The starting design is a 91-residue minibinder with three helices, and the model cannot place it on its target with any confidence. That target is the putative HTH-type transcriptional regulator YdfH from Roseobacteraceae, or possibly one domain of it. Every structure and outcome described here is computed rather than measured.

Target sequence: MSTSVDLVYEQVRQMAANFEFKPAERINESELSKRLGASRTPLREAMNRLTAEGLLVFEPGRGFFCQPLTPELVVHLYEVREALETAAIRAAVERASDDHIAAISEFLADTADRYADGTPTKEIVRLDEEFHLMIAELSSNPELVNMIKLTYERIRYVRWIAMRERIDITHSAHLHIFEALENRDAHAAEERMRTHIKTHNAEATEIVGKAYSNLYVPQH

Starting binder sequence: MTKEEKRQASKALIEKGLALAAQLRAQLDADGSPKNAESYEALDENEADVRAVKAEFDENGGISEDSDGILPFSFFLLGIEIVQFEARMAR

Here is the predicted structure of the unmutated complex.
């Protein structure tokens, strides 16, 4: 396997995407090398790939850091998410089979009870992400799916923050989007997806912005 | 910034981090909801980070660049928890 770098890449990617590194946390390469059983060369190559993808940041003289969480980055990543997912659902309306659309209906029905206060927020974030990725897969464009996946990994921490307060309405928003997809109404599907993402963006940006402004700047 | 100005800035940030952690803990304790489990988890982790930086500062009279990078992040996460808690209580 030329896959030593590939295995390390996937392991570190999952750690970054699953909150094992805090935003802006410096990556301890020696400790990570020991934990993963990887020598420094494949580890650095993996981390360079993650840096190119935006999950890590490299600072000369200081090393690698988990992507920082700033209000500006949140806004920009949500704009990217909106562009990609509206394109994906438009393509899905055109290209998806009835059987693949029915699989999403089954997923929504099977997971409805999981959107409840007793369910860990990380699980709800995963279910939300899976719904969106199932729609993206119906676009039949693996490049679009991969870009959406990466965008979700970069914003997962922000989505975890935002979704803790939205559990009770997330499922109904998904049903609303799904109805337009099921009816093959491209305009309604795009609009409902756009509205869903913009609502999440506004809430996440507000929370992140308030927390961020309390760190460095006196109140005005 | 002089060495002493940096030292005083670091001290102020550490004290602010401990104050944010104490505020959040008092809010969660007073509320008593089982919904706060994830907030306590975030609180405990970030408070531990601030206290580790404080121990370094108390021992050395200053903090490393690594520790200096941790404090703003810990403040940010404690701040998010406080903002979310207060928004929930306002409903």

Each mutant is made from the best design so far, called the reference, and is compared with it. Replacements are always in the binder.

The first mutant combines P72V and F76Y in helix 3, where neither original residue has contacts that can be assigned. It is less likely to bind, by the model. Exchanging a proline for valine and adding a hydroxyl to the aromatic ring leaves the binder's placement uncertain, so no contact explains the result.

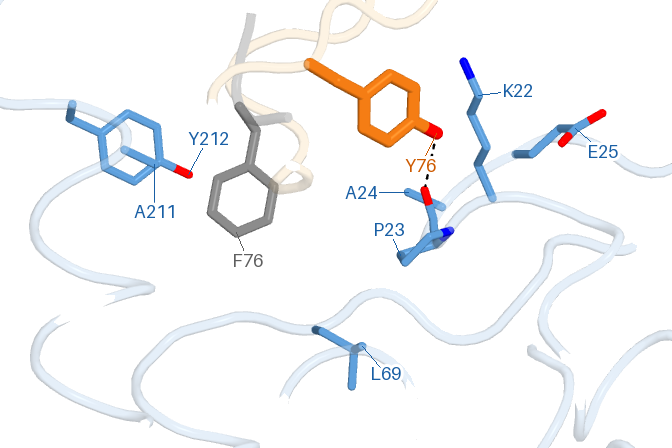
F76Y is shown near target K22, L69, A211 and Y212, with the old side chain gray, the new one orange and target residues blue. Throughout, dashed lines are the polar contacts of just the one model drawn; the description keeps to bonds found in a majority of the models.

K35D reverses a charge in helix 2 of the starting design, at a lysine with no reliably known partner. The replacement is computed to be unfavorable. This mutant also lacks a settled position on the target, and the cost cannot be traced to a particular interaction.

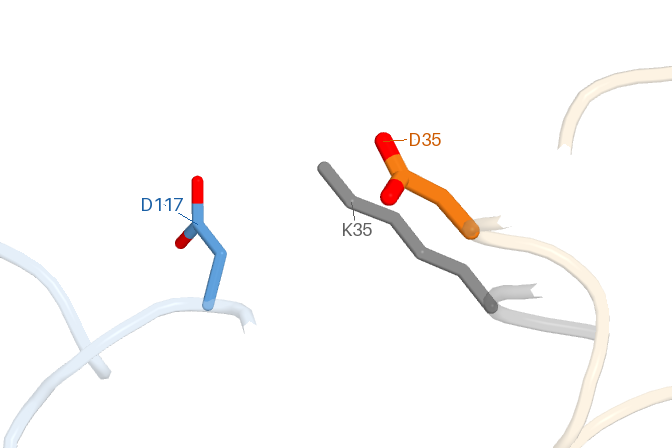
K35D is shown with target D117.

F76L and I80M together alter two hydrophobic residues of helix 3, both without defined contacts. By the model, this mutant is more likely to bind, and it becomes the reference. The binder now has a definite seat: L76 lies against target L69, A211 and Y212, while M80 reaches target V158, I161, I207, V208 and A211. A smaller side chain at 76 and a flexible, unbranched one at 80 plausibly fit this nonpolar surface better, though their contributions cannot be separated.

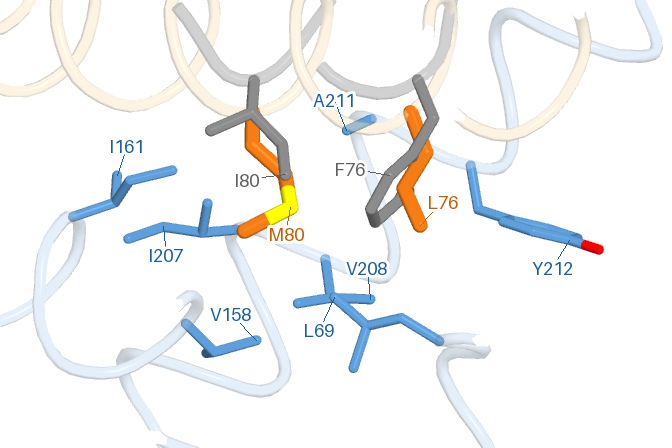
F76L and I80M are shown among target L69, I161, I207, A211 and Y212.

The next mutant carries K16G in helix 1 and E38L in helix 2. K16 donates a hydrogen bond to the backbone of target N214. E38 rests against target T121 and W160 and hydrogen-bonds to both, as well as to the backbone of T121 and K122. The pair is computed to be unfavorable, and the binder's placement becomes uncertain again. Neither new side chain can supply those bonds, and glycine may also loosen the helix; either replacement could be responsible.

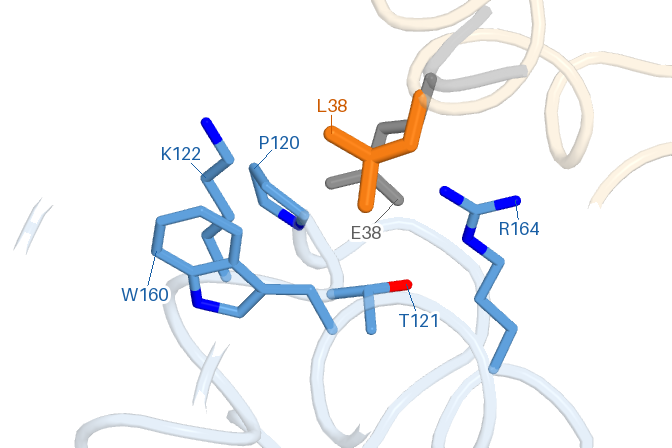
E38L is shown with target T121, K122, W160 and R164.

A87K puts a long, positively charged side chain late in helix 3, where alanine makes no consistent contact. The model finds this mutant more likely to bind, and K87 is carried forward. The lysine forms salt bridges with target E203 and E206 and lies along E206 and I207. Reaching this acidic patch probably accounts for the gain, which comes even though binder R91 stops packing against target E165.

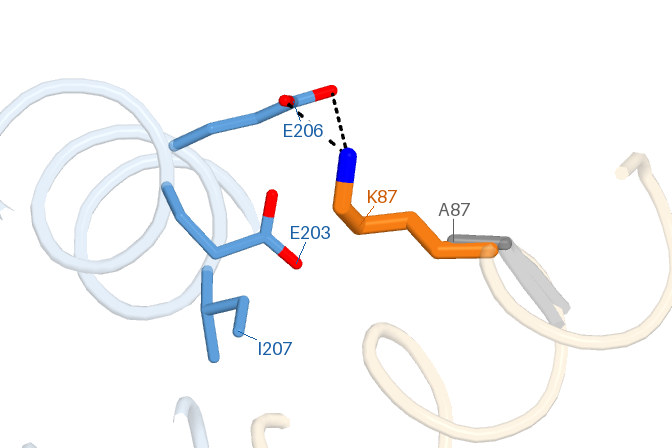
A87K is shown beside target E203, E206 and I207.

M80L exchanges the methionine that sits among target V158, I161, I207, V208 and A211 for a branched residue of similar volume. The change is computed to be unfavorable. Leucine keeps the last three partners but loses V158 and I161, suggesting that it is too short to span the patch. Elsewhere, binder R91 gains packing and a salt bridge with target E165, while binder I70 and K87 lose packing against target E25 and E206, respectively.

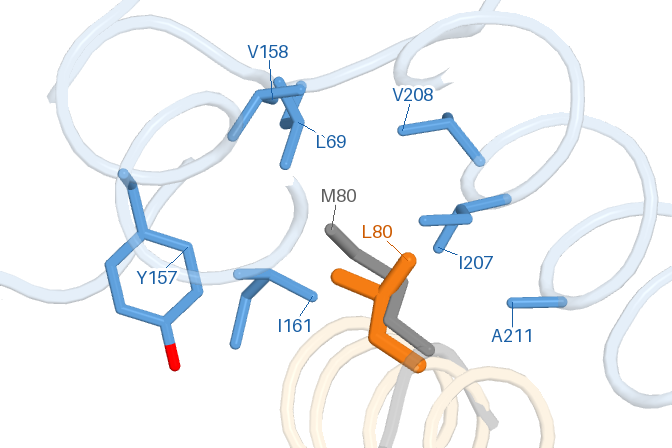
M80L is shown among target V158, I161, I207, V208 and A211.

M80F varies the same methionine, this time together with D66R, which replaces a helix 3 aspartate paired with target R26. The double mutant is less likely to bind, by the model. R66 only grazes target E25, and the salt bridge is gone. F80 retains the methionine's partners except V158. Binder K35 gains a bridge to target D117, while binder K87 slips off target I207. A positive charge near R26 and a rigid ring in the nonpolar patch are both plausible liabilities, but neither is tested alone.

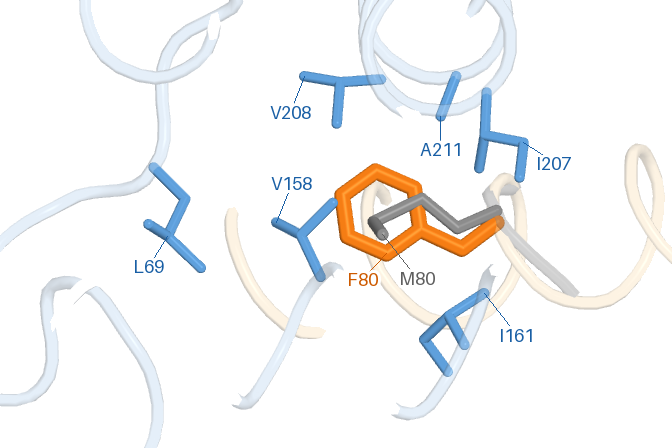
M80F is shown with target V158, I161, I207, V208 and A211.

L77A shortens a helix 3 leucine that touches target Y157. This replacement is computed to be favorable and joins the reference. Alanine still touches Y157, and binder F73 and M80 now do so too. In exchange, F73 gives up target A24 and P68, and M80 gives up target V158. The leucine may have been holding its neighbors away from the tyrosine, so that less bulk lets the helix settle around the ring.

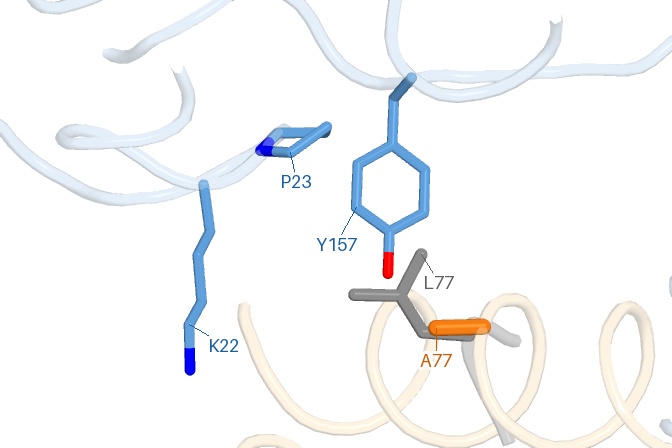
L77A is shown near target K22, P23 and Y157.

P72Q replaces a helix 3 proline that just brushes target L215. The modelled likelihood of binding is about the same, and the reference stands. Glutamine finds no lasting partner, consistent with a peripheral position. Binder L13 gains contact with target L215, while binder E38 loses its contacts with target W160 and the K122 backbone.

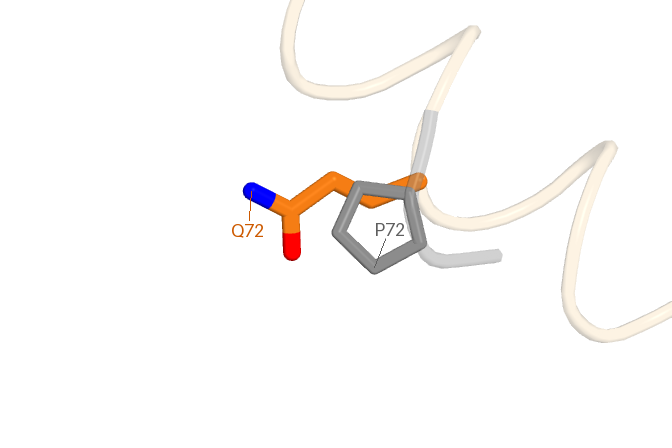
P72Q is shown with no target residue close enough to draw.

K35S removes the helix 2 lysine that, in the current reference, forms a salt bridge with target D117. The replacement is computed to be roughly neutral and is not kept. Serine makes no steady contact, so the bridge appears to be worth little, as is common for ion pairs that compete with water.

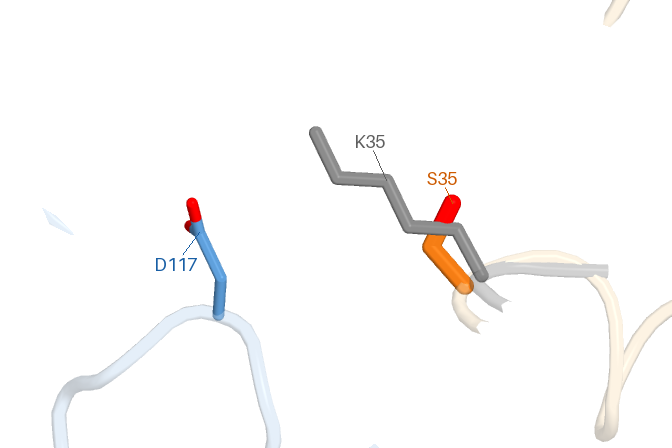
K35S is shown with target D117.

I70V trims one carbon from a helix 3 side chain resting against target E25. By the model, the mutant is about as likely to bind as the reference, which keeps isoleucine. Valine preserves the contact, suggesting that the extra carbon is dispensable. Binder P72 now packs against target L215, and binder E38 again lets go of target W160 and the K122 backbone.

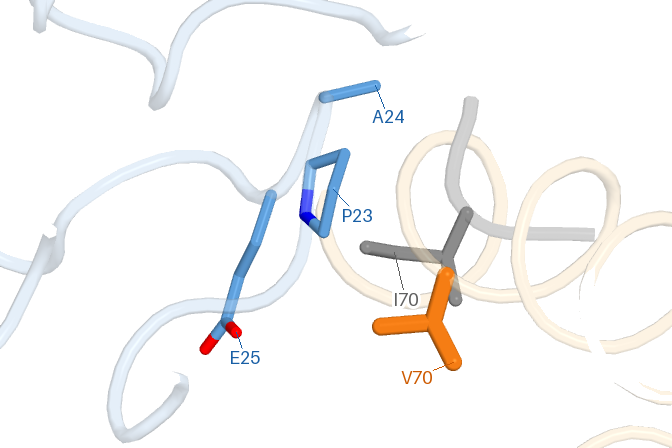
I70V is shown beside target P23, A24 and E25.

L76S puts a small polar residue where leucine meets target L69, A211 and Y212. Binding becomes less likely, by the model, and leucine stays. Serine retains only Y212, and a new contact between binder E65 and target R62 does not make up the difference. The likely cost is poorer coverage of a hydrophobic surface that offers little to a hydroxyl.

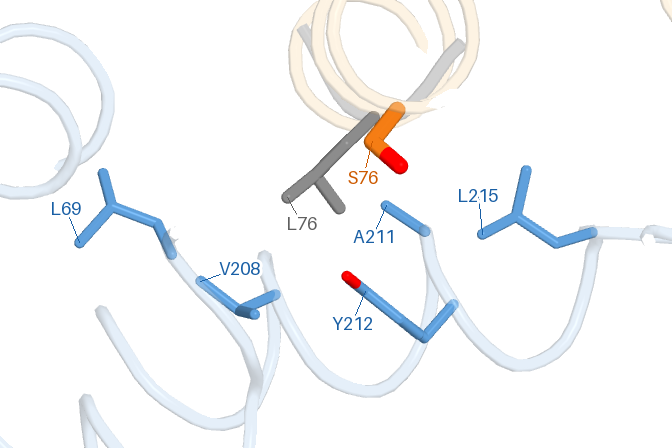
L76S is shown among target L69, V208, A211, Y212 and L215.

R91K alters the binder's terminal residue, which lies outside the helices and forms a salt bridge with target E165. The computed effect is negligible, and arginine is retained. Lysine scarcely reaches E165, while binder E65 gains contact with target R62. A mobile chain end may draw little benefit from a single ion pair.

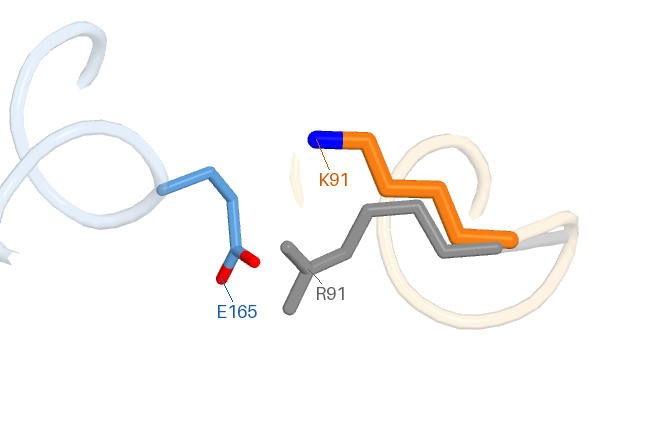
R91K is shown with target E165.

E45H replaces a helix 2 glutamate that both lies against target K22 and pairs with its charge. The model rates binding about equally likely, leaving the reference unchanged. Histidine keeps the packing without the salt bridge, and binder K87 adds packing against target E203. Binder D49 also pairs with K22, which may soften the loss.

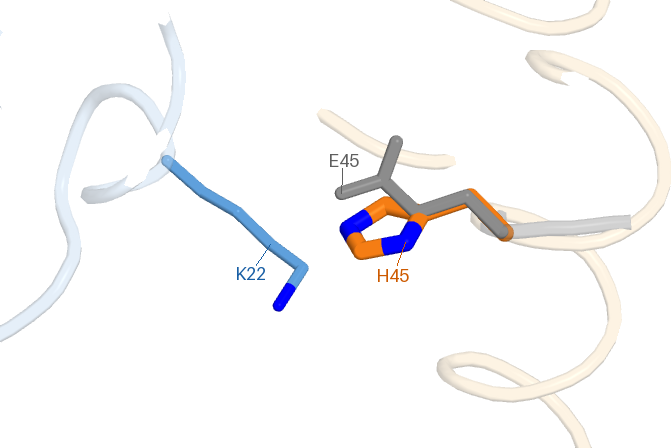
E45H is shown with target K22.

D49E lengthens that second helix 2 acid, which likewise touches target K22 and bridges to it. The replacement is computed to make little difference and is not adopted. Glutamate maintains both interactions, probably because the flexible lysine accommodates either length. Binder L13 and P72 gain contact with target L215, and binder E38 trades target W160 and the K122 backbone for a salt bridge with target R164.

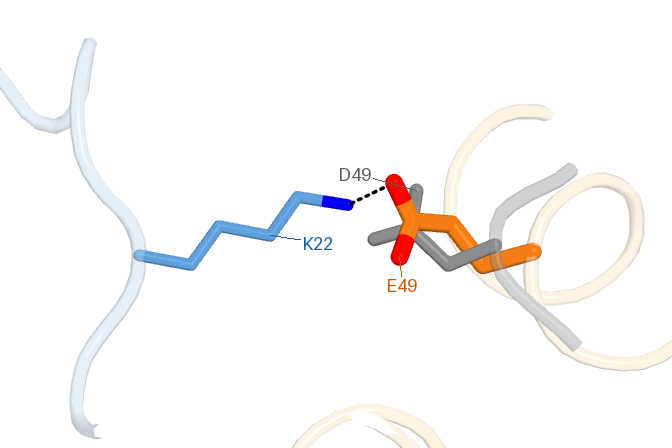
D49E is shown with target K22.

F75A removes an aromatic ring in helix 3 that leans on target L215. The mutant is more likely to bind, by the model, and becomes the reference. Alanine still touches L215. Binder E38 loses its contacts with target W160 and the K122 backbone, but that also happens in neutral mutants. The contacts do not explain the gain, although the ring may have been bulkier than this site comfortably allows.

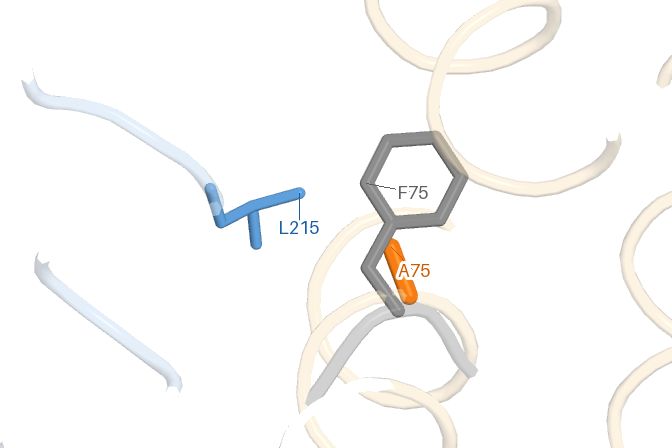
F75A is shown beside target L215.

This mutant is the best design overall. It carries F75A, F76L, L77A, I80M and A87K, has a confidently predicted interface and is far more likely to bind than the starting design, by the model.

Final binder sequence: MTKEEKRQASKALIEKGLALAAQLRAQLDADGSPKNAESYEALDENEADVRAVKAEFDENGGISEDSDGILPFSALALGMEIVQFEKRMAR

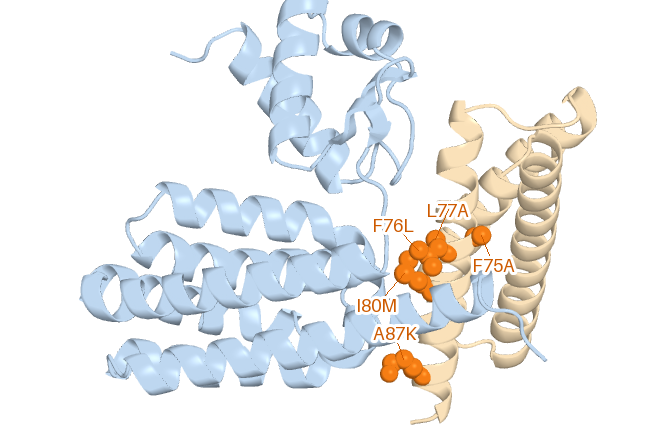
The final complex is shown with the target pale blue, the binder pale orange and the side chains that differ from the start as orange spheres.

The predictions favor a binder that lays a closely fitted nonpolar face of helix 3 against the target. At its center, methionine at 80 spans target L69, Y157, I161, I207, V208 and A211, and leucine at 76 covers target A211, Y212 and L215. Binder F73 and V83 extend this face, though neither is varied. At 75 and 77, alanine is preferred to the larger hydrophobic residues it replaces and still reaches target L215 and Y157, respectively.

Around this core, the predictions favor complementary charges, most clearly a lysine at 87 facing target E203 and E206. Binder D66 pairs with target R26, E38 engages target T121 and R164, and K16 lies against target N214 and L215. These seem worth preserving, although the evidence comes only from double mutants. Binder E65, E81 and R88 form untested salt bridges with target R62, R164 and E165, respectively. Positions 45, 49, 70, 72 and 91 tolerate the single replacements tried, and 35 accepts serine, although aspartate there is unfavorable in the starting design.

By the model, the things to avoid are a small polar residue at 76, a shorter branched one at 80 and added bulk at 75 or 77. With less certainty, the same goes for aromatic rings at 76 or 80, a positive charge at 66 and the loss of the polar side chains at 16 and 38.